The target is protein unc-45 homolog A isoform X1, from jawed vertebrates.

Target sequence: MTVSGPSTPKPRPVAPGASAAEQLRKEGNELFKCGDYEGALTAYTQALGLGATPQDQAILHRNRAACHLKLEDYDKAETEASKAIEKDGGDVKALYRRSQALEKLGRLDQAVLDLQRCVSLEPKNKVFQEALRNIGGQIQEKVHE

Starting binder sequence: MSKSKREEIIELLELMEYNLEIFIIIIEKNKKKYTKKEIEELKQTMFELMMYFIEEILKIINQ

Computed backbone of the complex, before any changes:
Amino acid sequence: MTVSGPSTPKPRPVAPGASAAEQLRKEGNELFKCGDYEGALTAYTQALGLGATPQDQAILHRNRAACHLKLEDYDKAETEASKAIEKDGGDVKALYRRSQALEKLGRLDQAVLDLQRCVSLEPKNKVFQEALRNIGGQIQEKVHE
Amino acid sequence: MSKSKREEIIELLELMEYNLEIFIIIIEKNKKKYTKKEIEELKQTMFELMMYFIEEILKIINQ
């Protein structure tokens, strides 16, 4: 029956205008999966400009850090990961990404401290433990030279 | 205690040593760069990590 009556509009399961920032973040995620890191970075940057919540800002900064890592912009990756960590000090993805950037920048002391925080937060994560052992071994080798 | 359990405990003890030695080296190298608050936060992270390893060792002993 196609009656245009006085019935209320049907409720939607998800608002179609879910923030434009969220739609841009999802677009950035898809671009990142496709290997278009510059496109993903642009999408995340636009999402930040649309007034994302503080929690969403932390996620966007963390995602921008991942883009910068792939683009080998390690100074920018460190900066963006630090912004995410300032908003959420327990963000293990941001901590790990900062440690990767710091390693490439030759700032091994700070990289190890970030990795020790990662392991303390997720002790069973073998990726964090292996990364910590590798960088920590480099520091120990320098001391014993 | 089995040989496998002993090897797991030794590995955990070696991880504790690595983390503590590296932490001490870093703190001593950089003690003028960090505030007292920052050093205490770093010490708390190390304490939590050591407690995790100790708990894992105790689990193996109590199997």

All structures and binding outcomes here are computed predictions rather than measurements.

## Trial 1: N19Q, F23Y and M46F

Problem: In binder helix 1, Asn19 hydrogen-bonds to target Gln116, and Phe23 grazes target Leu113 and Gln116. Met46, in helix 2, also brushes Gln116. With N19Q, F23Y and M46F together, is predicted binding stronger or weaker?

Solution: Much weaker, with no reliable bound structure. Three larger side chains may crowd Gln116, but their effects cannot be separated here.

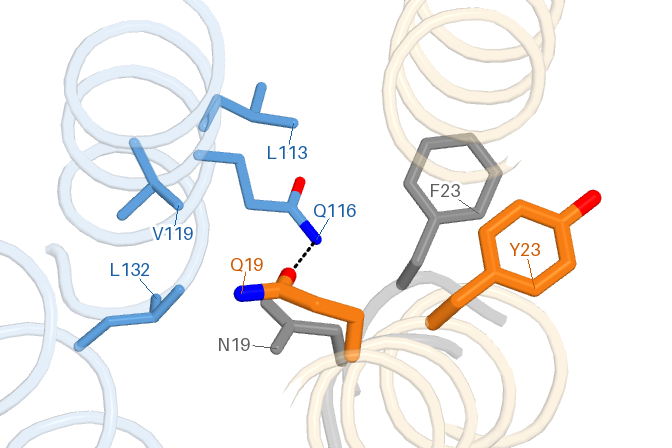
N19Q and F23Y near target Leu113, Gln116, Val119 and Leu132, with old side chains gray, new ones orange and target residues blue. Dashes in these pictures mark polar contacts in a single prediction; the text goes by what most predictions agree on, which may be fewer bonds.

## Trial 2: I26N

Problem: Ile26, in binder helix 1, rests against target Asp109, Val112, Leu113 and Ile139. Would I26N be expected to loosen the grip?

Solution: Yes, greatly, and the model finds no convincing placement. A polar amide probably suits this mostly hydrophobic patch poorly.

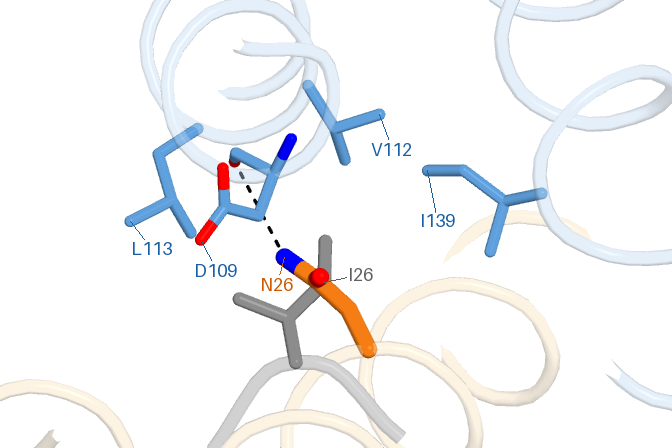
I26N with target Asp109, Val112, Leu113 and Ile139.

## Trial 3: F23M

Problem: Binder Phe23 makes only glancing contact with target Leu113 and Gln116. Do the predictions advise against F23M?

Solution: Yes, predicted binding drops and the binder's placement becomes uncertain. The rigid ring may support local packing in a way that flexible methionine cannot.

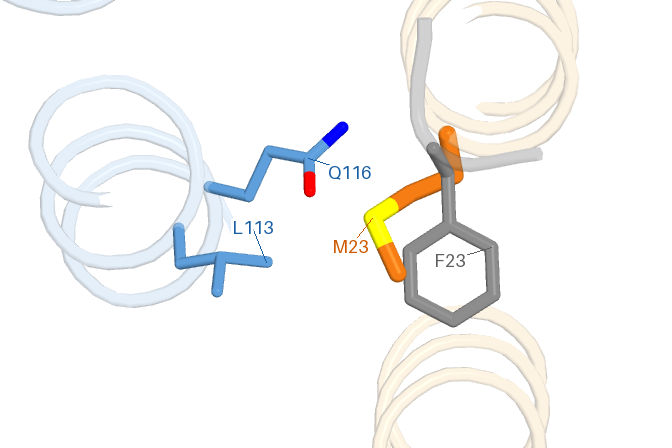
F23M beside target Leu113 and Gln116.

## Trial 4: I26V

Problem: I26V removes one carbon from the binder side chain facing target Asp109, Val112, Leu113 and Ile139. Is predicted affinity enhanced?

Solution: Yes, and this variant becomes the working design. Val26 keeps Asp109 and Leu113, while binder Phe23 now packs against Leu113. A smaller, still hydrophobic residue may let the helix settle more comfortably.

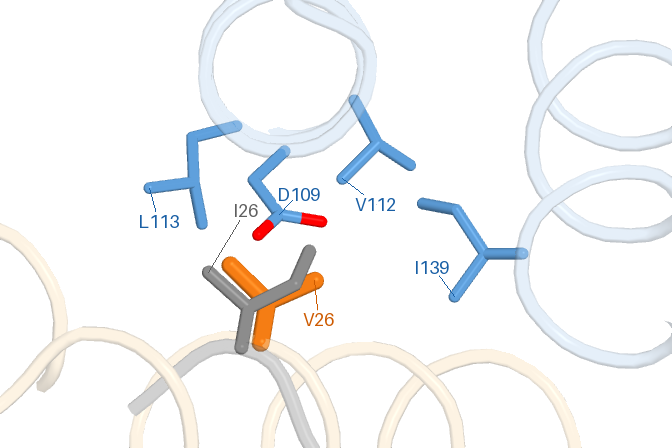
I26V among target Asp109, Val112, Leu113 and Ile139.

## Trial 5: E48P

Problem: Glu48, in binder helix 2, forms a salt bridge with target Arg117. What affinity change is expected for E48P?

Solution: A large decrease. Pro48 only skims target Ser120, and hydrogen bonds from binder Tyr18 to target Leu132 and binder Asn19 to target Gln116 disappear. Proline removes the charge and probably distorts the helix.

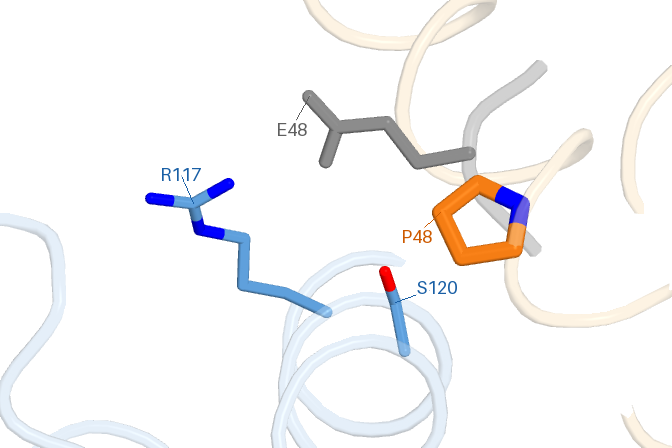
E48P near target Arg117 and Ser120.

## Trial 6: L12I

Problem: Leu12, in binder helix 1, has no persistent target contact. Does L12I give a stronger or weaker predicted binder than the working design?

Solution: A weaker one. Ile12 also stays clear of the target, while binder Ile25 loses target Val143. The contacts offer no direct explanation.

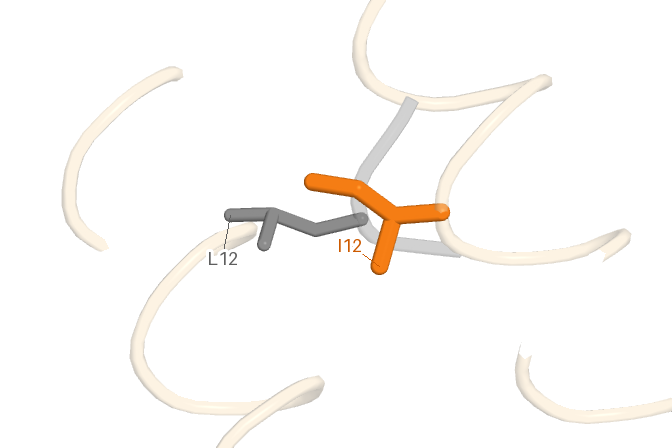
L12I, with no target residue close enough to draw.

## Trial 7: E21F

Problem: Glu21, in binder helix 1, hydrogen-bonds to target Gln140. Would E21F lose grip in the model?

Solution: Yes, the grip loosens. Phe21 lies against Gln140, but packing apparently cannot replace the hydrogen bond. Binder Tyr18 also loses its bond to target Leu132, and binder Glu48 its bridge to target Arg117.

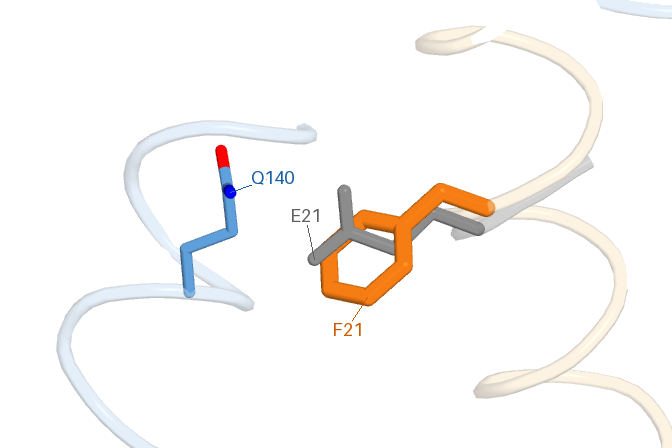
E21F beside target Gln140.

## Trial 8: Y34V

Problem: Tyr34, in the loop between the binder's helices, leans on target Leu113. Going by the predictions, should Y34V be avoided?

Solution: Yes, modelled binding falls. Val34 makes no lasting target contact, probably because it is too short to reach from the loop.

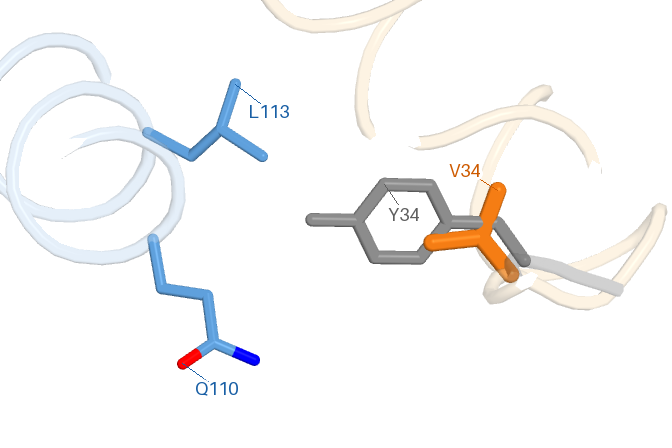
Y34V near target Gln110 and Leu113.

## Trial 9: K29L

Problem: Lys29, in binder helix 1, forms a salt bridge with target Asp109. Does K29L enhance computed affinity?

Solution: No, it diminishes it. Leu29 meets target Val143, and binder Lys33 takes over the bridge. However, binder Ile25 loses Val143, and binder Tyr18 and Asn19 each lose a hydrogen bond, suggesting that the helix shifts unfavorably.

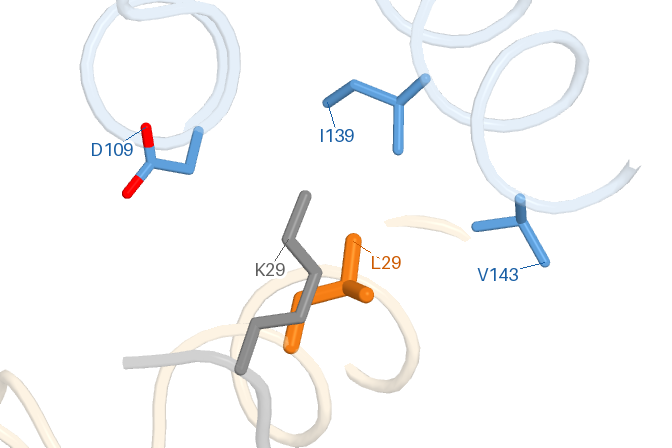
K29L with target Asp109, Ile139 and Val143.

## Trial 10: F23Y and L49P

Problem: Binder Phe23 packs against target Leu113, and Leu49, in binder helix 2, against target Val119 and Ser120. What affinity change is expected from F23Y with L49P?

Solution: A large decrease. Tyr23 has no stable contact, and Pro49 retains only Val119. Binder Leu15 and Ile25 gain packing, but Tyr18 and Asn19 lose hydrogen bonds. Proline may disrupt helix 2, though this pair cannot assign blame.

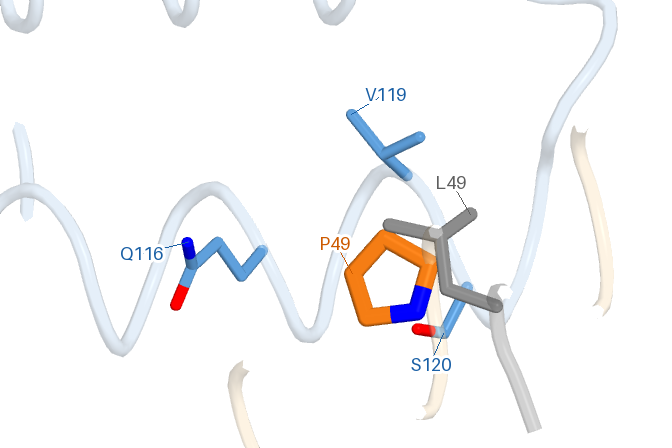
L49P near target Gln116, Val119 and Ser120.

## Trial 11: I22M

Problem: Ile22, in binder helix 1, sits against target Val112, Gly136 and Gln140. Is the I22M variant predicted to bind more strongly or more weakly?

Solution: Far more weakly. Met22 loses Val112, and hydrogen bonds from binder Tyr18 to target Leu132 and binder Glu21 to Gln140 vanish. The site seems to need isoleucine's particular size and branching.

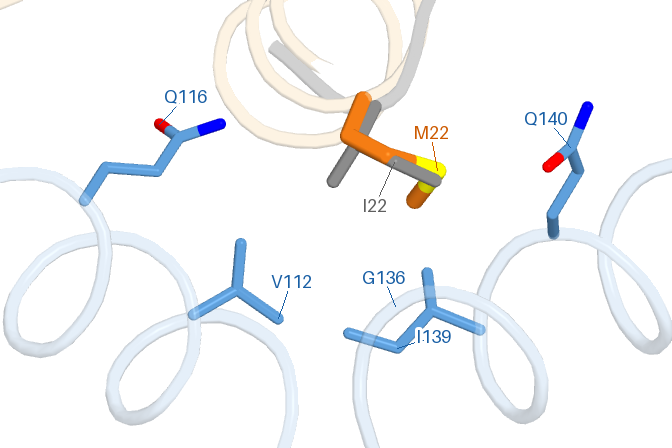
I22M among target Val112, Gln116, Gly136, Ile139 and Gln140.

## Trial 12: F23Y

Problem: F23Y alone adds a hydroxyl to the binder ring resting on target Leu113. Would the predicted grip loosen?

Solution: Yes, sharply. Tyr23 leaves Leu113 and just grazes target Gln116. Binder Leu15 gains target Gln129, but binder Ile25 loses target Val143. The hydroxyl probably fits poorly here, which could by itself account for the losses in trials 1 and 10.

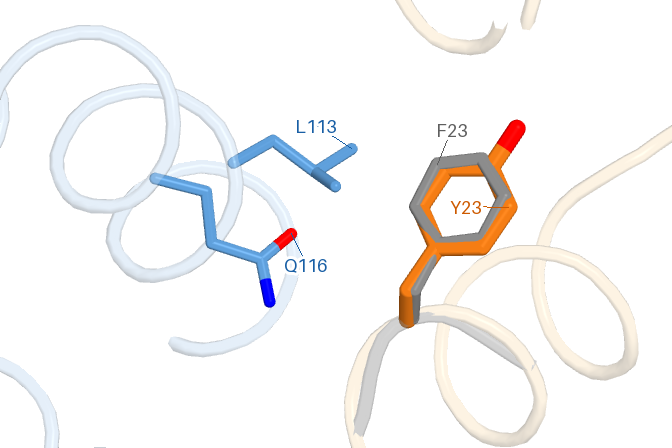
F23Y beside target Leu113 and Gln116.

## Trial 13: I22V

Problem: I22V shortens the binder side chain touching target Val112, Gly136 and Gln140. Does the model argue against it?

Solution: Yes, predicted binding drops, though less than with methionine. Val22 keeps all three partners, but binder Asn19 loses a hydrogen bond to target Gln116. Valine preserves the branching yet may underfill the site.

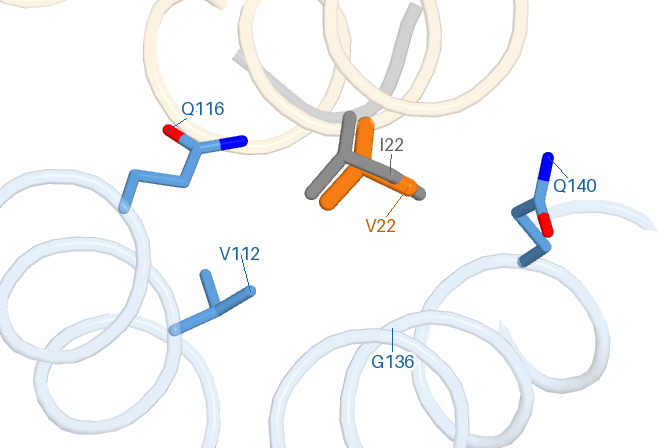
I22V with target Val112, Gln116, Gly136 and Gln140.

## Trial 14: M46L

Problem: In the working design, binder Met46 packs against target Gln116. Does M46L raise predicted affinity?

Solution: No, it lowers it. Leu46 loses steady contact, binder Asn19 loses a bond to Gln116, and binder Phe23 leaves target Leu113. Methionine's long, unbranched chain may help organize this cluster.

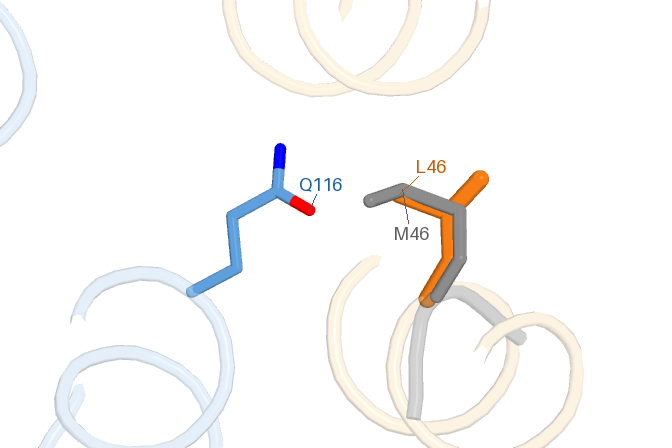
M46L near target Gln116.

## Trial 15: V26W and M46S

Problem: Binder Val26 touches target Asp109 and Leu113, while binder Met46 touches target Gln116. How is affinity expected to change with V26W and M46S?

Solution: It falls steeply, and no dependable complex emerges. Tryptophan may overfill one site and serine leave a gap at the other; either could be responsible.

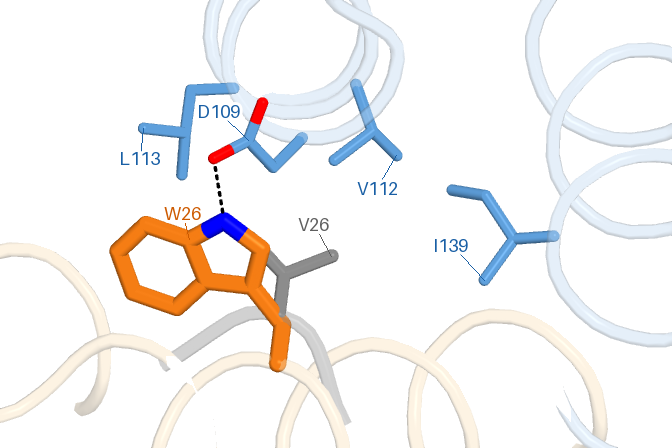
V26W with target Asp109, Val112, Leu113 and Ile139.

## Trial 16: N19S and Y52N

Problem: Binder Asn19 hydrogen-bonds to target Gln116, and Tyr52, in binder helix 2, rests on target Pro123. Do N19S and Y52N together make a stronger or weaker predicted binder?

Solution: A stronger one, which becomes the working design. Ser19 keeps the Gln116 bonds, and Asn52 bonds to target Ser120. Binder Glu8 and Glu11 gain salt bridges to target Lys124 and Lys126, and binder Leu15 meets target Gln129. Binder Tyr18, Ile25 and Tyr34 each lose a contact. Smaller side chains may let the start of helix 1 approach the target, but neither substitution can be credited alone.

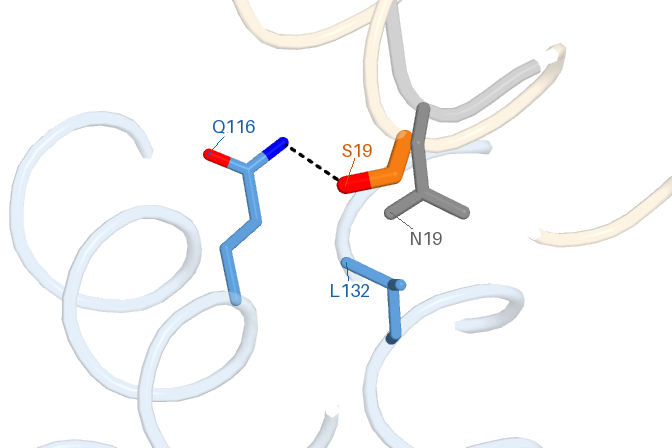
N19S near target Gln116 and Leu132.

## Trial 17: L49D

Problem: Binder Leu49 now packs against target Gln116 and Ser120. Would L49D be expected to lose grip?

Solution: No, the predicted grip tightens, and L49D joins the working design. Asp49 forms a salt bridge with target Arg117 and hydrogen-bonds to Ser120, while binder Asn52 loses its bond there. Binder Thr45 and Phe53 gain packing on Arg117 and Ser120, respectively. A carboxylate likely suits this polar, positively charged spot better than leucine does.

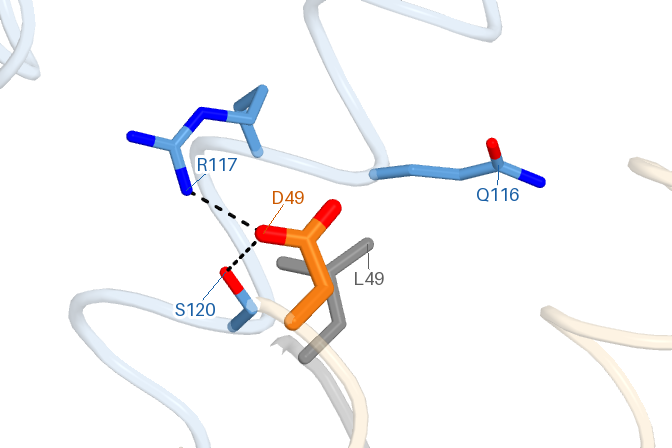
L49D with target Gln116, Arg117 and Ser120.

## Trial 18: L12I, Y34W and T45G

Problem: Binder Leu12 now contacts target Pro123, loop residue Tyr34 brushes target Leu113, and Thr45, in binder helix 2, lies against target Arg117. Should the combination of L12I, Y34W and T45G be avoided, according to the model?

Solution: No, it boosts predicted binding, and all three are kept. Ile12 stays on Pro123, and Trp34 lightly touches target Asp109, Gln110 and Leu113. Gly45 hydrogen-bonds to Arg117 through its backbone, perhaps because removing the side chain makes room. Binder Asn52 regains its Ser120 bond, while binder Val26 loses Leu113. No single substitution can claim the gain, and L12I alone scored worse in an earlier setting.

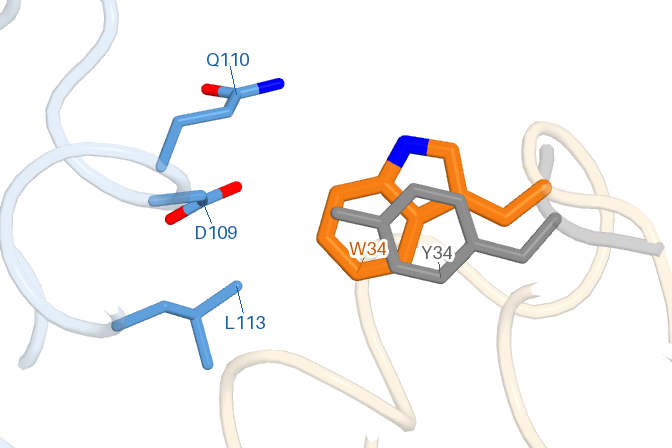
Y34W near target Asp109, Gln110 and Leu113.

## What the target wants

The best design carries L12I, N19S, I26V, Y34W, T45G, L49D and Y52N. It is predicted to bind far better than the start, with a confidently modelled interface.

Final binder sequence: MSKSKREEIIEILELMEYSLEIFIIVIEKNKKKWTKKEIEELKQGMFEDMMNFIEEILKIINQ

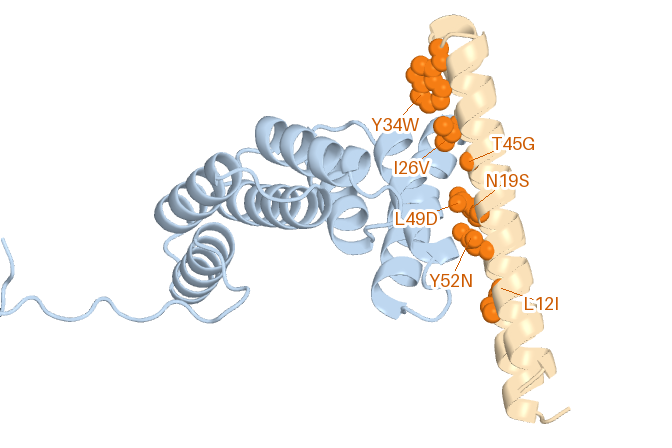
The whole final complex, with the target pale blue, the binder pale orange and side chains that differ from the start as orange spheres.

The predictions favor a closely fitted hydrophobic center on binder helix 1: isoleucine at 22 against target Val112, Gly136 and Gln140, phenylalanine at 23 against target Leu113, and a small nonpolar valine at 26. Methionine is preferred to leucine at 46, and a large aromatic residue to valine at 34.

Around this center, they favor complementary charges and hydrogen bonds. Binder Lys29 and Asn30 engage target Asp109, binder Glu21 bonds to target Gln140, and binder Ser19 to target Gln116. Acidic binder residues 48 and 49 pair with target Arg117, while binder glutamates 8, 11 and 56 meet target Lys124 and Lys126. Binder Ile12, Leu15, Tyr18, Leu42 and Phe53 add packing. The small residues at 19, 45 and 52 are supported only in combination.

The predictions argue against proline in helix 2, asparagine at 26, methionine or valine at 22, methionine or tyrosine at 23, and trading the polar contacts at 21 and 29 for hydrophobic ones.